# Residue replacements in an antibody Fv against a Fusobacterium aminotransferase

The target is the aminotransferase class I/class II large domain-containing protein from Fusobacterium animalis, possibly just one domain of it.

Target sequence: MDKHLEKLRLNLKKKMEYMISELQKIKHLEIMHIPKGGFFIWVNLANYINSEKFYYKCRLRGLSILPGFIFYSSTEEVTSKIRISIVPSTIKEMKRGLEIIQDVLNNCDFKLN

Starting Fv (H: marks heavy-chain residues and L: light-chain residues, each chain numbered sequentially): VH: EVQLQESGAELMKPGASVKISCKATGYTLTDYEIEWIKQRPGHSLEWIGEIDPKNGNAYYNEKVKGKVTFTADASSNTAYMQLSSLTSEDSAVYYCARFTNSHQYWGQGTTLTVSS VL: DIELTQSPATLSVTPGDSVSLSCRASQSIYLVLHWYQQKSHESPRLLIKYSKTSASGIPSRFSGSGSGTDFTLSINSVETEDFGVYFCQQRSDEPRTFGGGTKLDIK

Computed backbone of the complex, before any changes:
Amino acid sequence: MDKHLEKLRLNLKKKMEYMISELQKIKHLEIMHIPKGGFFIWVNLANYINSEKFYYKCRLRGLSILPGFIFYSSTEEVTSKIRISIVPSTIKEMKRGLEIIQDVLNNCDFKLN
Amino acid sequence: EVQLQESGAELMKPGASVKISCKATGYTLTDYEIEWIKQRPGHSLEWIGEIDPKNGNAYYNEKVKGKVTFTADASSNTAYMQLSSLTSEDSAVYYCARFTNSHQYWGQGTTLTVSS
Amino acid sequence: DIELTQSPATLSVTPGDSVSLSCRASQSIYLVLHWYQQKSHESPRLLIKYSKTSASGIPSRFSGSGSGTDFTLSINSVETEDFGVYFCQQRSDEPRTFGGGTKLDIK
Repeated sequence: MDKHLEKLRLNLKKKMEYMISELQKIKHLEIMHIPKGGFFIWVNLANYINSEKFYYKCRLRGLSILPGFIFYSSTEEVTSKIRISIVPSTIKEMKRGLEIIQDVLNNCDFKLN
Repeated sequence: EVQLQESGAELMKPGASVKISCKATGYTLTDYEIEWIKQRPGHSLEWIGEIDPKNGNAYYNEKVKGKVTFTADASSNTAYMQLSSLTSEDSAVYYCARFTNSHQYWGQGTTLTVSS
Repeated sequence: DIELTQSPATLSVTPGDSVSLSCRASQSIYLVLHWYQQKSHESPRLLIKYSKTSASGIPSRFSGSGSGTDFTLSINSVETEDFGVYFCQQRSDEPRTFGGGTKLDIK
């Protein structure tokens, strides 16, 4: 039991470190904070990014079916925030979600209005 | 080239208020958050808080609650930090900074001296 | 608040020496640890971001390692321009705290 919990904790640490290491490479994002014990990351989009357009384009590419990627709705005070949970995601799923995010940010025009 | 230019050194008396400016050039201020950092002589750096210049929302370190107010003016591309009820403990260099995953830009620092 | 403890407080070396500076966090901050150099009367200069990634334009003699709570900045073959104070900062949680600093002095 204790050995199993140690292995799980180490695996979650590796996933978290992988996600942080990849997120830092994306210049349009900022890691805001990582709550203690939550195993998720709050990430903010730069203010010049239209968050609704960004999320819509990510959904078209399949982000909404990948576990752990949650884009907050306008019911929150900050609509530019993304919560990324690593507990439900495999490394392959995290990698795919990051690829979609990067592709949308690199290949889409965010100058609206 | 991105730069943050702070206002000049200030010499103030206890009890007064002061407003330090941080003018952004080379980018639109409202595109990124501005953070403020305090450094007393011979001490480490202390994060004061941050402001989102697009909407004016600010978050303050609990240690400075009630002491500091952040504002931003998009038309002048300038962020501001106001300190009130100054004491000798407020004597420090104050930096504004912009942090992103790829780059950091720091102002040159504003020296505030509070003496009776 | 997450406390960062830097050691040693002062490190006296001769140019050409190799050194390691320690930063320890009071709780896990994963890789969200940055290293800065500050020279007298100057703004901090980012050296290493996210524990291990060199900032743009930083000499290769600077490197970082660690994750979780224990972090190290290594300077291989210190040069005279490297003398100054080194700070670590965590950005894993607010308030985003700094360590107390390590002063690198010439022997």

Every structure and every effect on binding described here comes from computation, not from experiment.

## 1. H:Ser102Gln and L:Val32Ile

Replacing H:serine 102 with glutamine and L:valine 32 with isoleucine is predicted to improve binding. In CDR-H3, H:Ser102 only grazes target Lys27, whereas the longer glutamine lies against it and hydrogen-bonds to the backbone of target Gln24. In CDR-L1, L:Ile32 keeps the valine's contact with target Ile20 and also reaches Ile34.

Nearby, H:Thr100 and H:Asn101 gain contact with target Glu30, although the asparagine loses a hydrogen bond to the Ile26 backbone in this model. Both replacements plausibly help by extending reach with similar chemistry, but their shares cannot be separated. Both are carried forward.

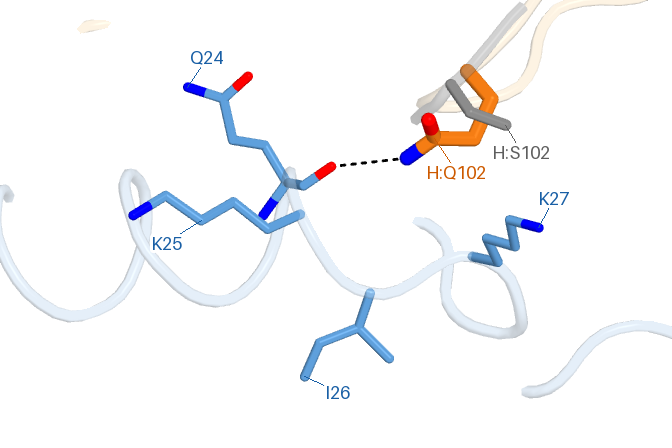
H:serine 102 to glutamine beside target Gln24, Lys25, Ile26 and Lys27, with the old side chain gray, the new one orange and the target residues blue. Only one of the repeated predictions is pictured each time, with dashes for its possible hydrogen bonds; the text follows the consensus of the predictions, so the two can differ.

## 2. H:Glu33Lys

Changing H:glutamate 33 to lysine is computed to be favorable. Direct contacts do not explain the gain: the glutamate in CDR-H1 just brushes target Asn44, and the lysine just brushes Met32 and Asn44. In the starting model, however, H:Glu33 and H:Glu35 both sit near target Glu30, so reversing one charge may ease repulsion in an acidic neighborhood. The lysine is kept.

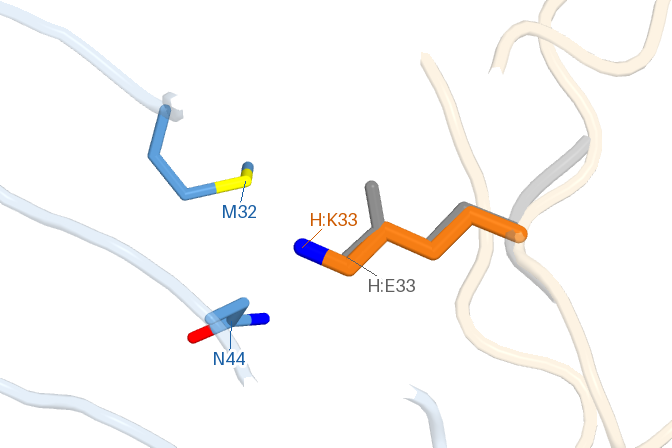
H:glutamate 33 to lysine, with target Met32 and Asn44.

## 3. H:Asn101Gln and L:Ser92Ala

The mutant combining H:asparagine 101 to glutamine with L:serine 92 to alanine performs about as well in silico as the best design so far. In that design, H:Asn101 hydrogen-bonds to the backbone of target Leu23, Ile26 and Leu29, where a helix gives way to a loop and a strand. Glutamine preserves these bonds and adds packing against Leu29 and Glu30, while H:Thr100 loses its contact with Glu30.

In CDR-L3, L:Ser92 bonds to target Ile34 backbone to backbone, which alanine does too. Neither replacement is kept.

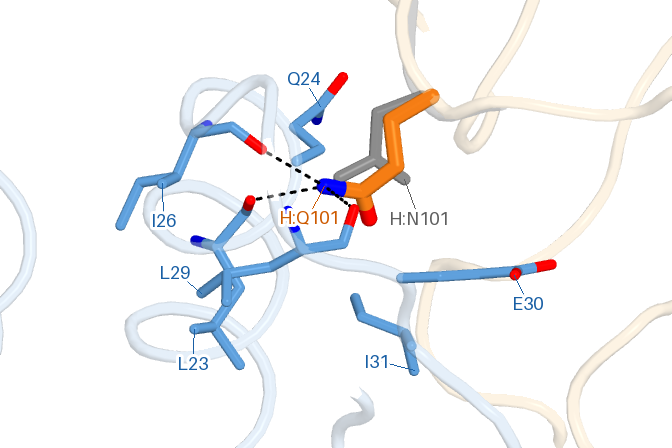
H:asparagine 101 to glutamine among target Leu23, Gln24, Ile26, Leu29 and Glu30.

## 4. H:Asn101Leu and L:Thr53Ser

Changing H:asparagine 101 to leucine and L:threonine 53 to serine is predicted to impair binding severely. Leucine rests against target Leu29 and Glu30, but it has no side-chain amide, and the bonds to the backbone of Leu23, Ile26 and Leu29 disappear. Also lost are the hydrogen bonds from H:Gln102 to target Gln24 and from H:Asp31 to target Asn47.

L:Ser53 retains the threonine's hydrogen bond to target Gln24. That makes the leucine the likelier cause, though it is not tested alone. The mutant is discarded.

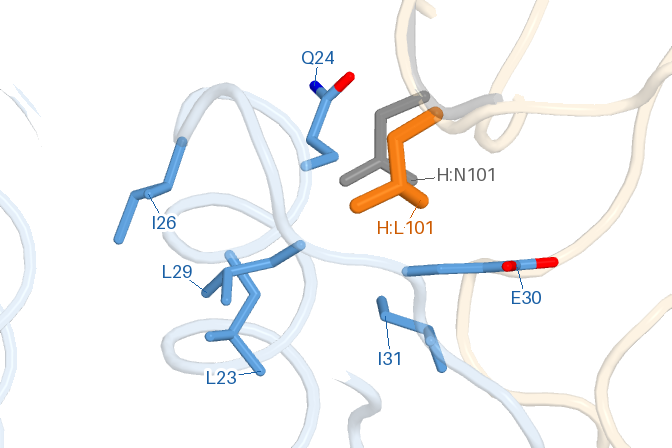
H:asparagine 101 to leucine among target Leu23, Gln24, Ile26, Leu29 and Glu30.

## 5. H:Tyr32His and H:Lys54Leu

Together, H:tyrosine 32 to histidine and H:lysine 54 to leucine are computed to be roughly neutral. The tyrosine packs against target Tyr48, while the smaller histidine only skims Glu30, Ala46, Asn47 and Tyr48. In CDR-H2, leucine stays against target Asn47 but gives up the lysine's hydrogen bond to its backbone. These side-chain interactions appear dispensable, perhaps because H:Thr30, H:Asp31 and H:Asp52 also hold this loop. The best design so far is unchanged.

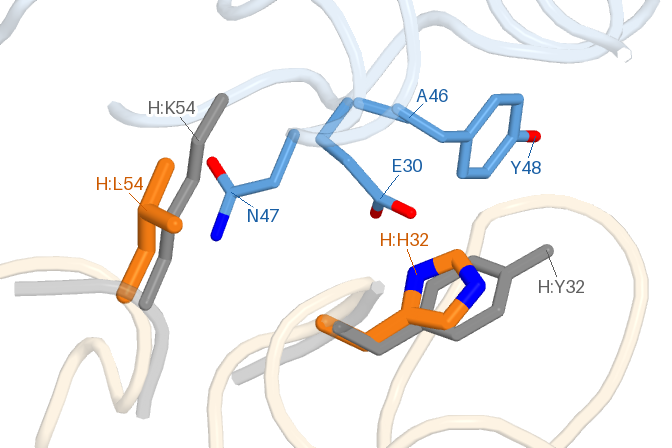
H:tyrosine 32 to histidine and H:lysine 54 to leucine, with target Glu30, Ala46, Asn47 and Tyr48.

## 6. H:Asn101Gln

On its own, H:asparagine 101 to glutamine leaves predicted binding about the same. The amide again bonds to the backbone of target Leu23, Ile26 and Leu29, and here to Ile31 as well. It again picks up packing against Leu29 and Glu30 as H:Thr100 lets go of Glu30, so the extra contact may amount to a trade. Either amide seems to fit, and the asparagine stays.

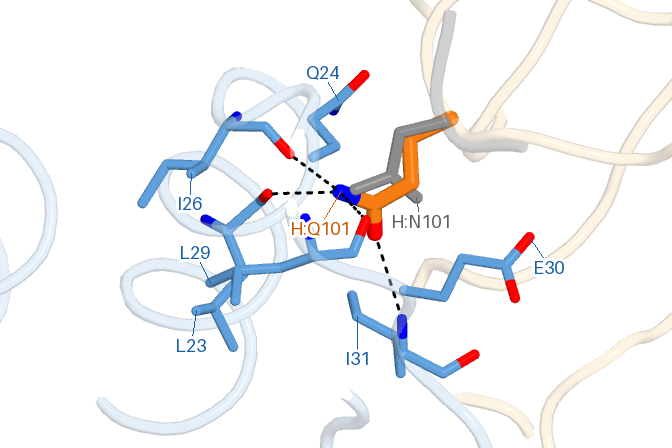
H:asparagine 101 to glutamine, with target Leu23, Gln24, Ile26, Leu29, Glu30 and Ile31.

## 7. L:Tyr30Arg and L:Ile32Tyr

With L:tyrosine 30 to arginine and L:isoleucine 32 to tyrosine, the mutant underperforms in silico by a wide margin. Its complex cannot be modelled reliably, so only the old contacts offer clues. L:Tyr30 covers target Met16, Ile20 and Ile34, and L:Ile32 shares Ile20 and Ile34. Arginine would bring a charge onto this hydrophobic patch, and tyrosine may be too bulky for the isoleucine's place. Either or both could be responsible, and neither is kept.

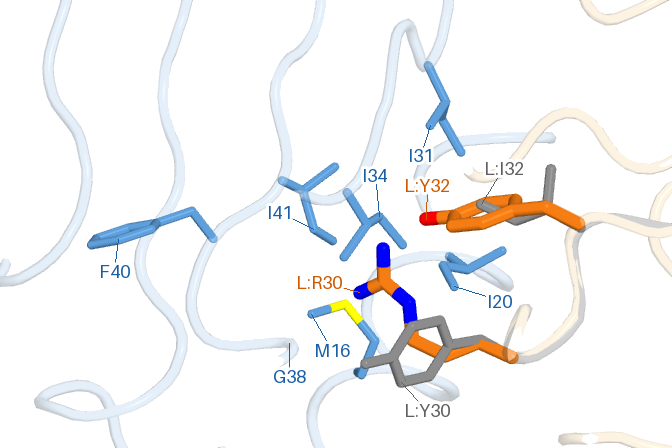
L:tyrosine 30 to arginine and L:isoleucine 32 to tyrosine, laid onto the earlier design's pose near target Met16, Ile20, Ile31 and Ile34.

## 8. H:Asp31Ile and L:Ser92Gly

Pairing H:aspartate 31 to isoleucine with L:serine 92 to glycine is computed to be unfavorable. The contacts at these positions do not show why: H:Ile31 keeps the backbone bond with target Asn47 and the packing against Tyr48, and L:Gly92 keeps the backbone bond with target Ile34.

Elsewhere, H:Tyr32 comes away from target Tyr48 and H:Thr100 from target Glu30, which gains a salt bridge with L:Arg91 but also lies close to H:Glu35. A branched isoleucine might disturb CDR-H1, or glycine might loosen CDR-L3. Both replacements are dropped.

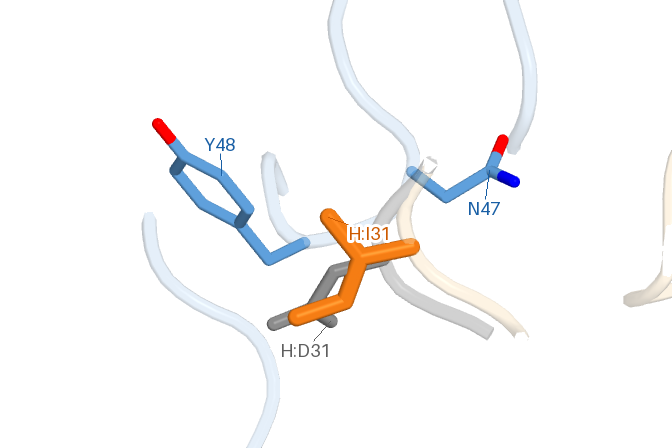
H:aspartate 31 to isoleucine beside target Asn47 and Tyr48.

## 9. L:Tyr50Phe and L:Arg91Gly

Changing L:tyrosine 50 to phenylalanine and L:arginine 91 to glycine has little predicted effect. In CDR-L2, phenylalanine covers target Ile20, Gln24 and Ile31 just as tyrosine does, suggesting that the ring matters more than the hydroxyl. L:Arg91 makes only glancing contact with target Met32 in the best design so far, and glycine does likewise. Hydrogen bonds from H:Asn101 to target Leu23 and from L:Arg96 to target Met32 are lost without an evident net cost. The mutant is not adopted.

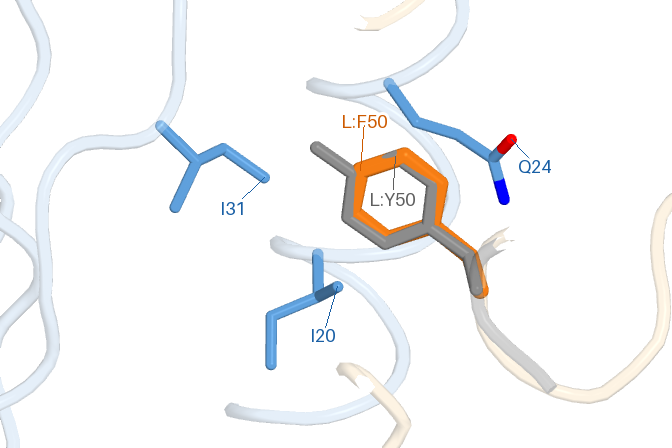
L:tyrosine 50 to phenylalanine, with target Ile20, Gln24 and Ile31.

## 10. H:Asn101Gln and L:Glu94Tyr

The mutant carrying H:asparagine 101 to glutamine and L:glutamate 94 to tyrosine outperforms the best design so far in silico. L:Glu94 has no persistent partner, whereas the tyrosine packs against target His33, giving CDR-L3 a contact between aromatic side chains. H:Gln101 maintains the bonds to the target backbone. Around target Glu30, the L:Arg91 salt bridge returns, H:Glu35 draws close and H:Thr100 loses contact.

Because the glutamine alone is neutral on the same background in mutant 6, the gain most likely comes from L:Tyr94. Both replacements are carried forward.

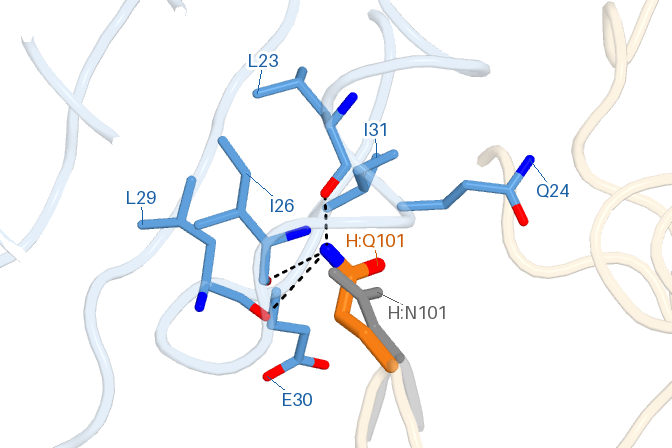
H:asparagine 101 to glutamine beside target Leu23, Gln24, Ile26, Leu29 and Glu30.

## 11. H:Ala58Thr

Changing H:alanine 58 to threonine is computed to make little difference. Neither residue at this CDR-H2 position has a lasting contact with the target, so the added hydroxyl and methyl groups presumably have nothing there to engage. The alanine stays.

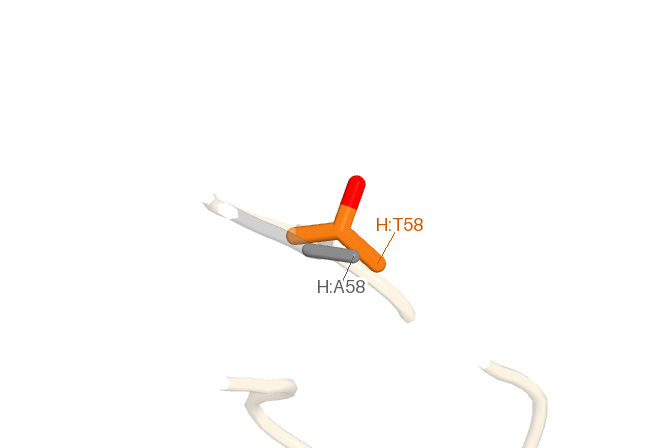
H:alanine 58 to threonine, with no target residue near enough to be drawn.

## 12. L:Ser92Ala

Taken alone, L:serine 92 to alanine roughly matches the best design so far in silico. The backbone bond with target Ile34 persists, as in mutant 3, so the serine hydroxyl appears unnecessary. This tolerance need not extend to the more flexible glycine of mutant 8. The serine is retained.

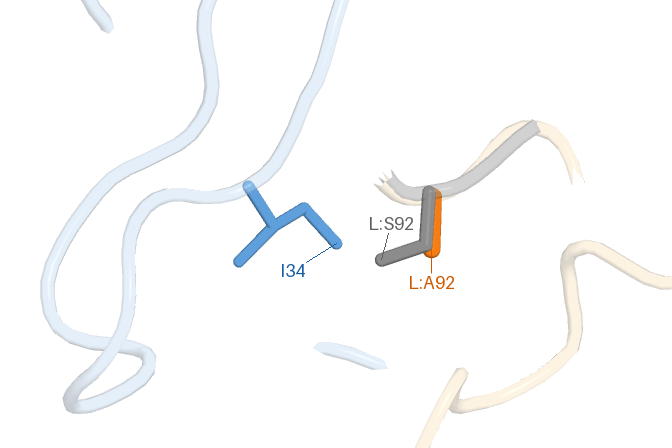
L:serine 92 to alanine beside target Ile34.

## 13. H:Phe99Trp

Changing H:phenylalanine 99 to tryptophan is predicted to leave binding much as it is. The phenylalanine has no stable target contact, and the larger ring only just reaches target Glu30. H:Lys33 settles against target Met32, H:Gln101 gains a bond to the backbone of target Gln24, and H:Glu35 is no longer close to Glu30. These shifts look helpful, and the contacts do not explain why no clear gain follows. The tryptophan is not kept.

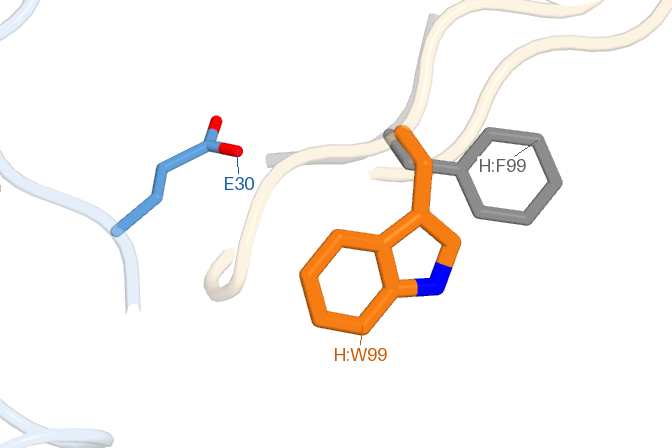
H:phenylalanine 99 to tryptophan beside target Glu30.

## 14. L:Asp93Gly

The replacement of L:aspartate 93 by glycine is computed to be about neutral. Both residues make only marginal contact with target His33, which suggests that the carboxylate contributes little, even though its neighbors on both sides engage the target. The aspartate remains.

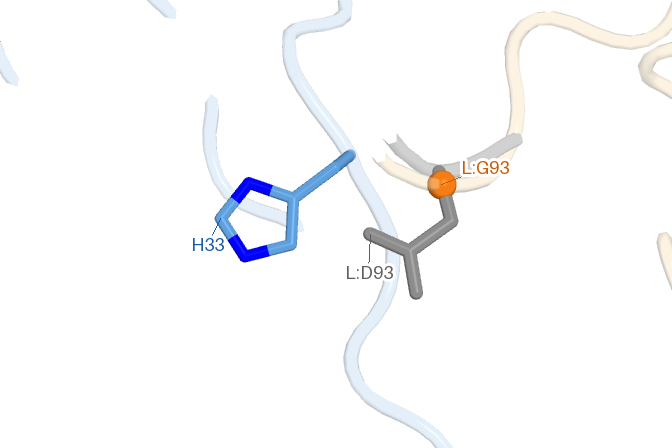
L:aspartate 93 to glycine beside target His33.

## 15. L:Ser92Ala and L:Asp93Gly

Combining L:serine 92 to alanine with L:aspartate 93 to glycine leaves predicted binding essentially unchanged. The backbone bond with target Ile34 and the slight contact with His33 both survive. Two individually neutral replacements show no sign of cooperating, and neither is adopted.

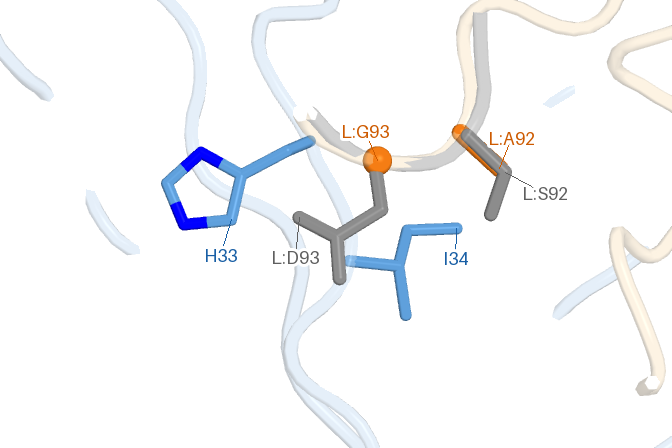
L:serine 92 to alanine and L:aspartate 93 to glycine, with target His33 and Ile34.

## The resulting design and what the predictions favor

The best design overall is mutant 10, which is predicted to bind far better than the starting Fv. It carries H:Lys33, H:Gln101, H:Gln102, L:Ile32 and L:Tyr94.

Final sequence: VH: EVQLQESGAELMKPGASVKISCKATGYTLTDYKIEWIKQRPGHSLEWIGEIDPKNGNAYYNEKVKGKVTFTADASSNTAYMQLSSLTSEDSAVYYCARFTQQHQYWGQGTTLTVSS VL: DIELTQSPATLSVTPGDSVSLSCRASQSIYLILHWYQQKSHESPRLLIKYSKTSASGIPSRFSGSGSGTDFTLSINSVETEDFGVYFCQQRSDYPRTFGGGTKLDIK

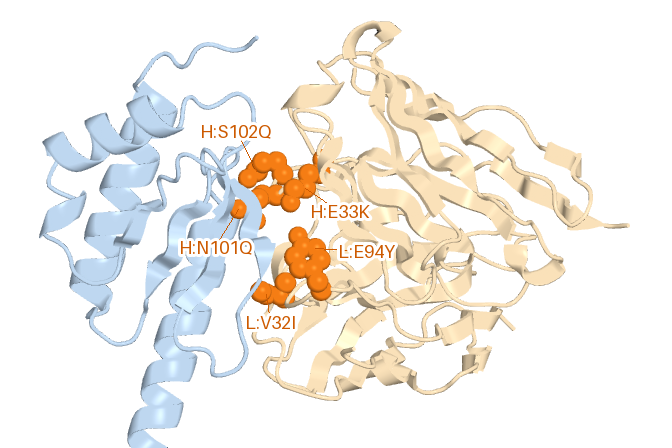
The whole final complex, with the target pale blue, the binder pale orange and the side chains that differ from the start as orange spheres.

On the heavy chain, the predictions favor polar side chains that meet the target's backbone from Leu23 to Leu29: asparagine or glutamine at H:101, and probably glutamine at H:102. They prefer lysine to glutamate at H:33, possibly because target Glu30 is nearby. H:Thr30, H:Asp31 and H:Asp52 hold the target's Asn47 loop, partly through backbone bonds.

On the light chain, they favor hydrophobic cover for target Met16, Ile20, Ile31 and Ile34, supplied by L:Tyr30, L:Ile32 and an aromatic ring at L:50. They also favor tyrosine at L:94 against target His33, and accept serine or alanine at L:92 for the backbone bond with Ile34.

The changes to avoid are inferred from paired replacements, so each is a suspect only. The largest predicted losses accompany removal of the amide at H:101 and the introduction of charge and bulk at L:30 and L:32. A lesser loss accompanies isoleucine at H:31 together with glycine at L:92.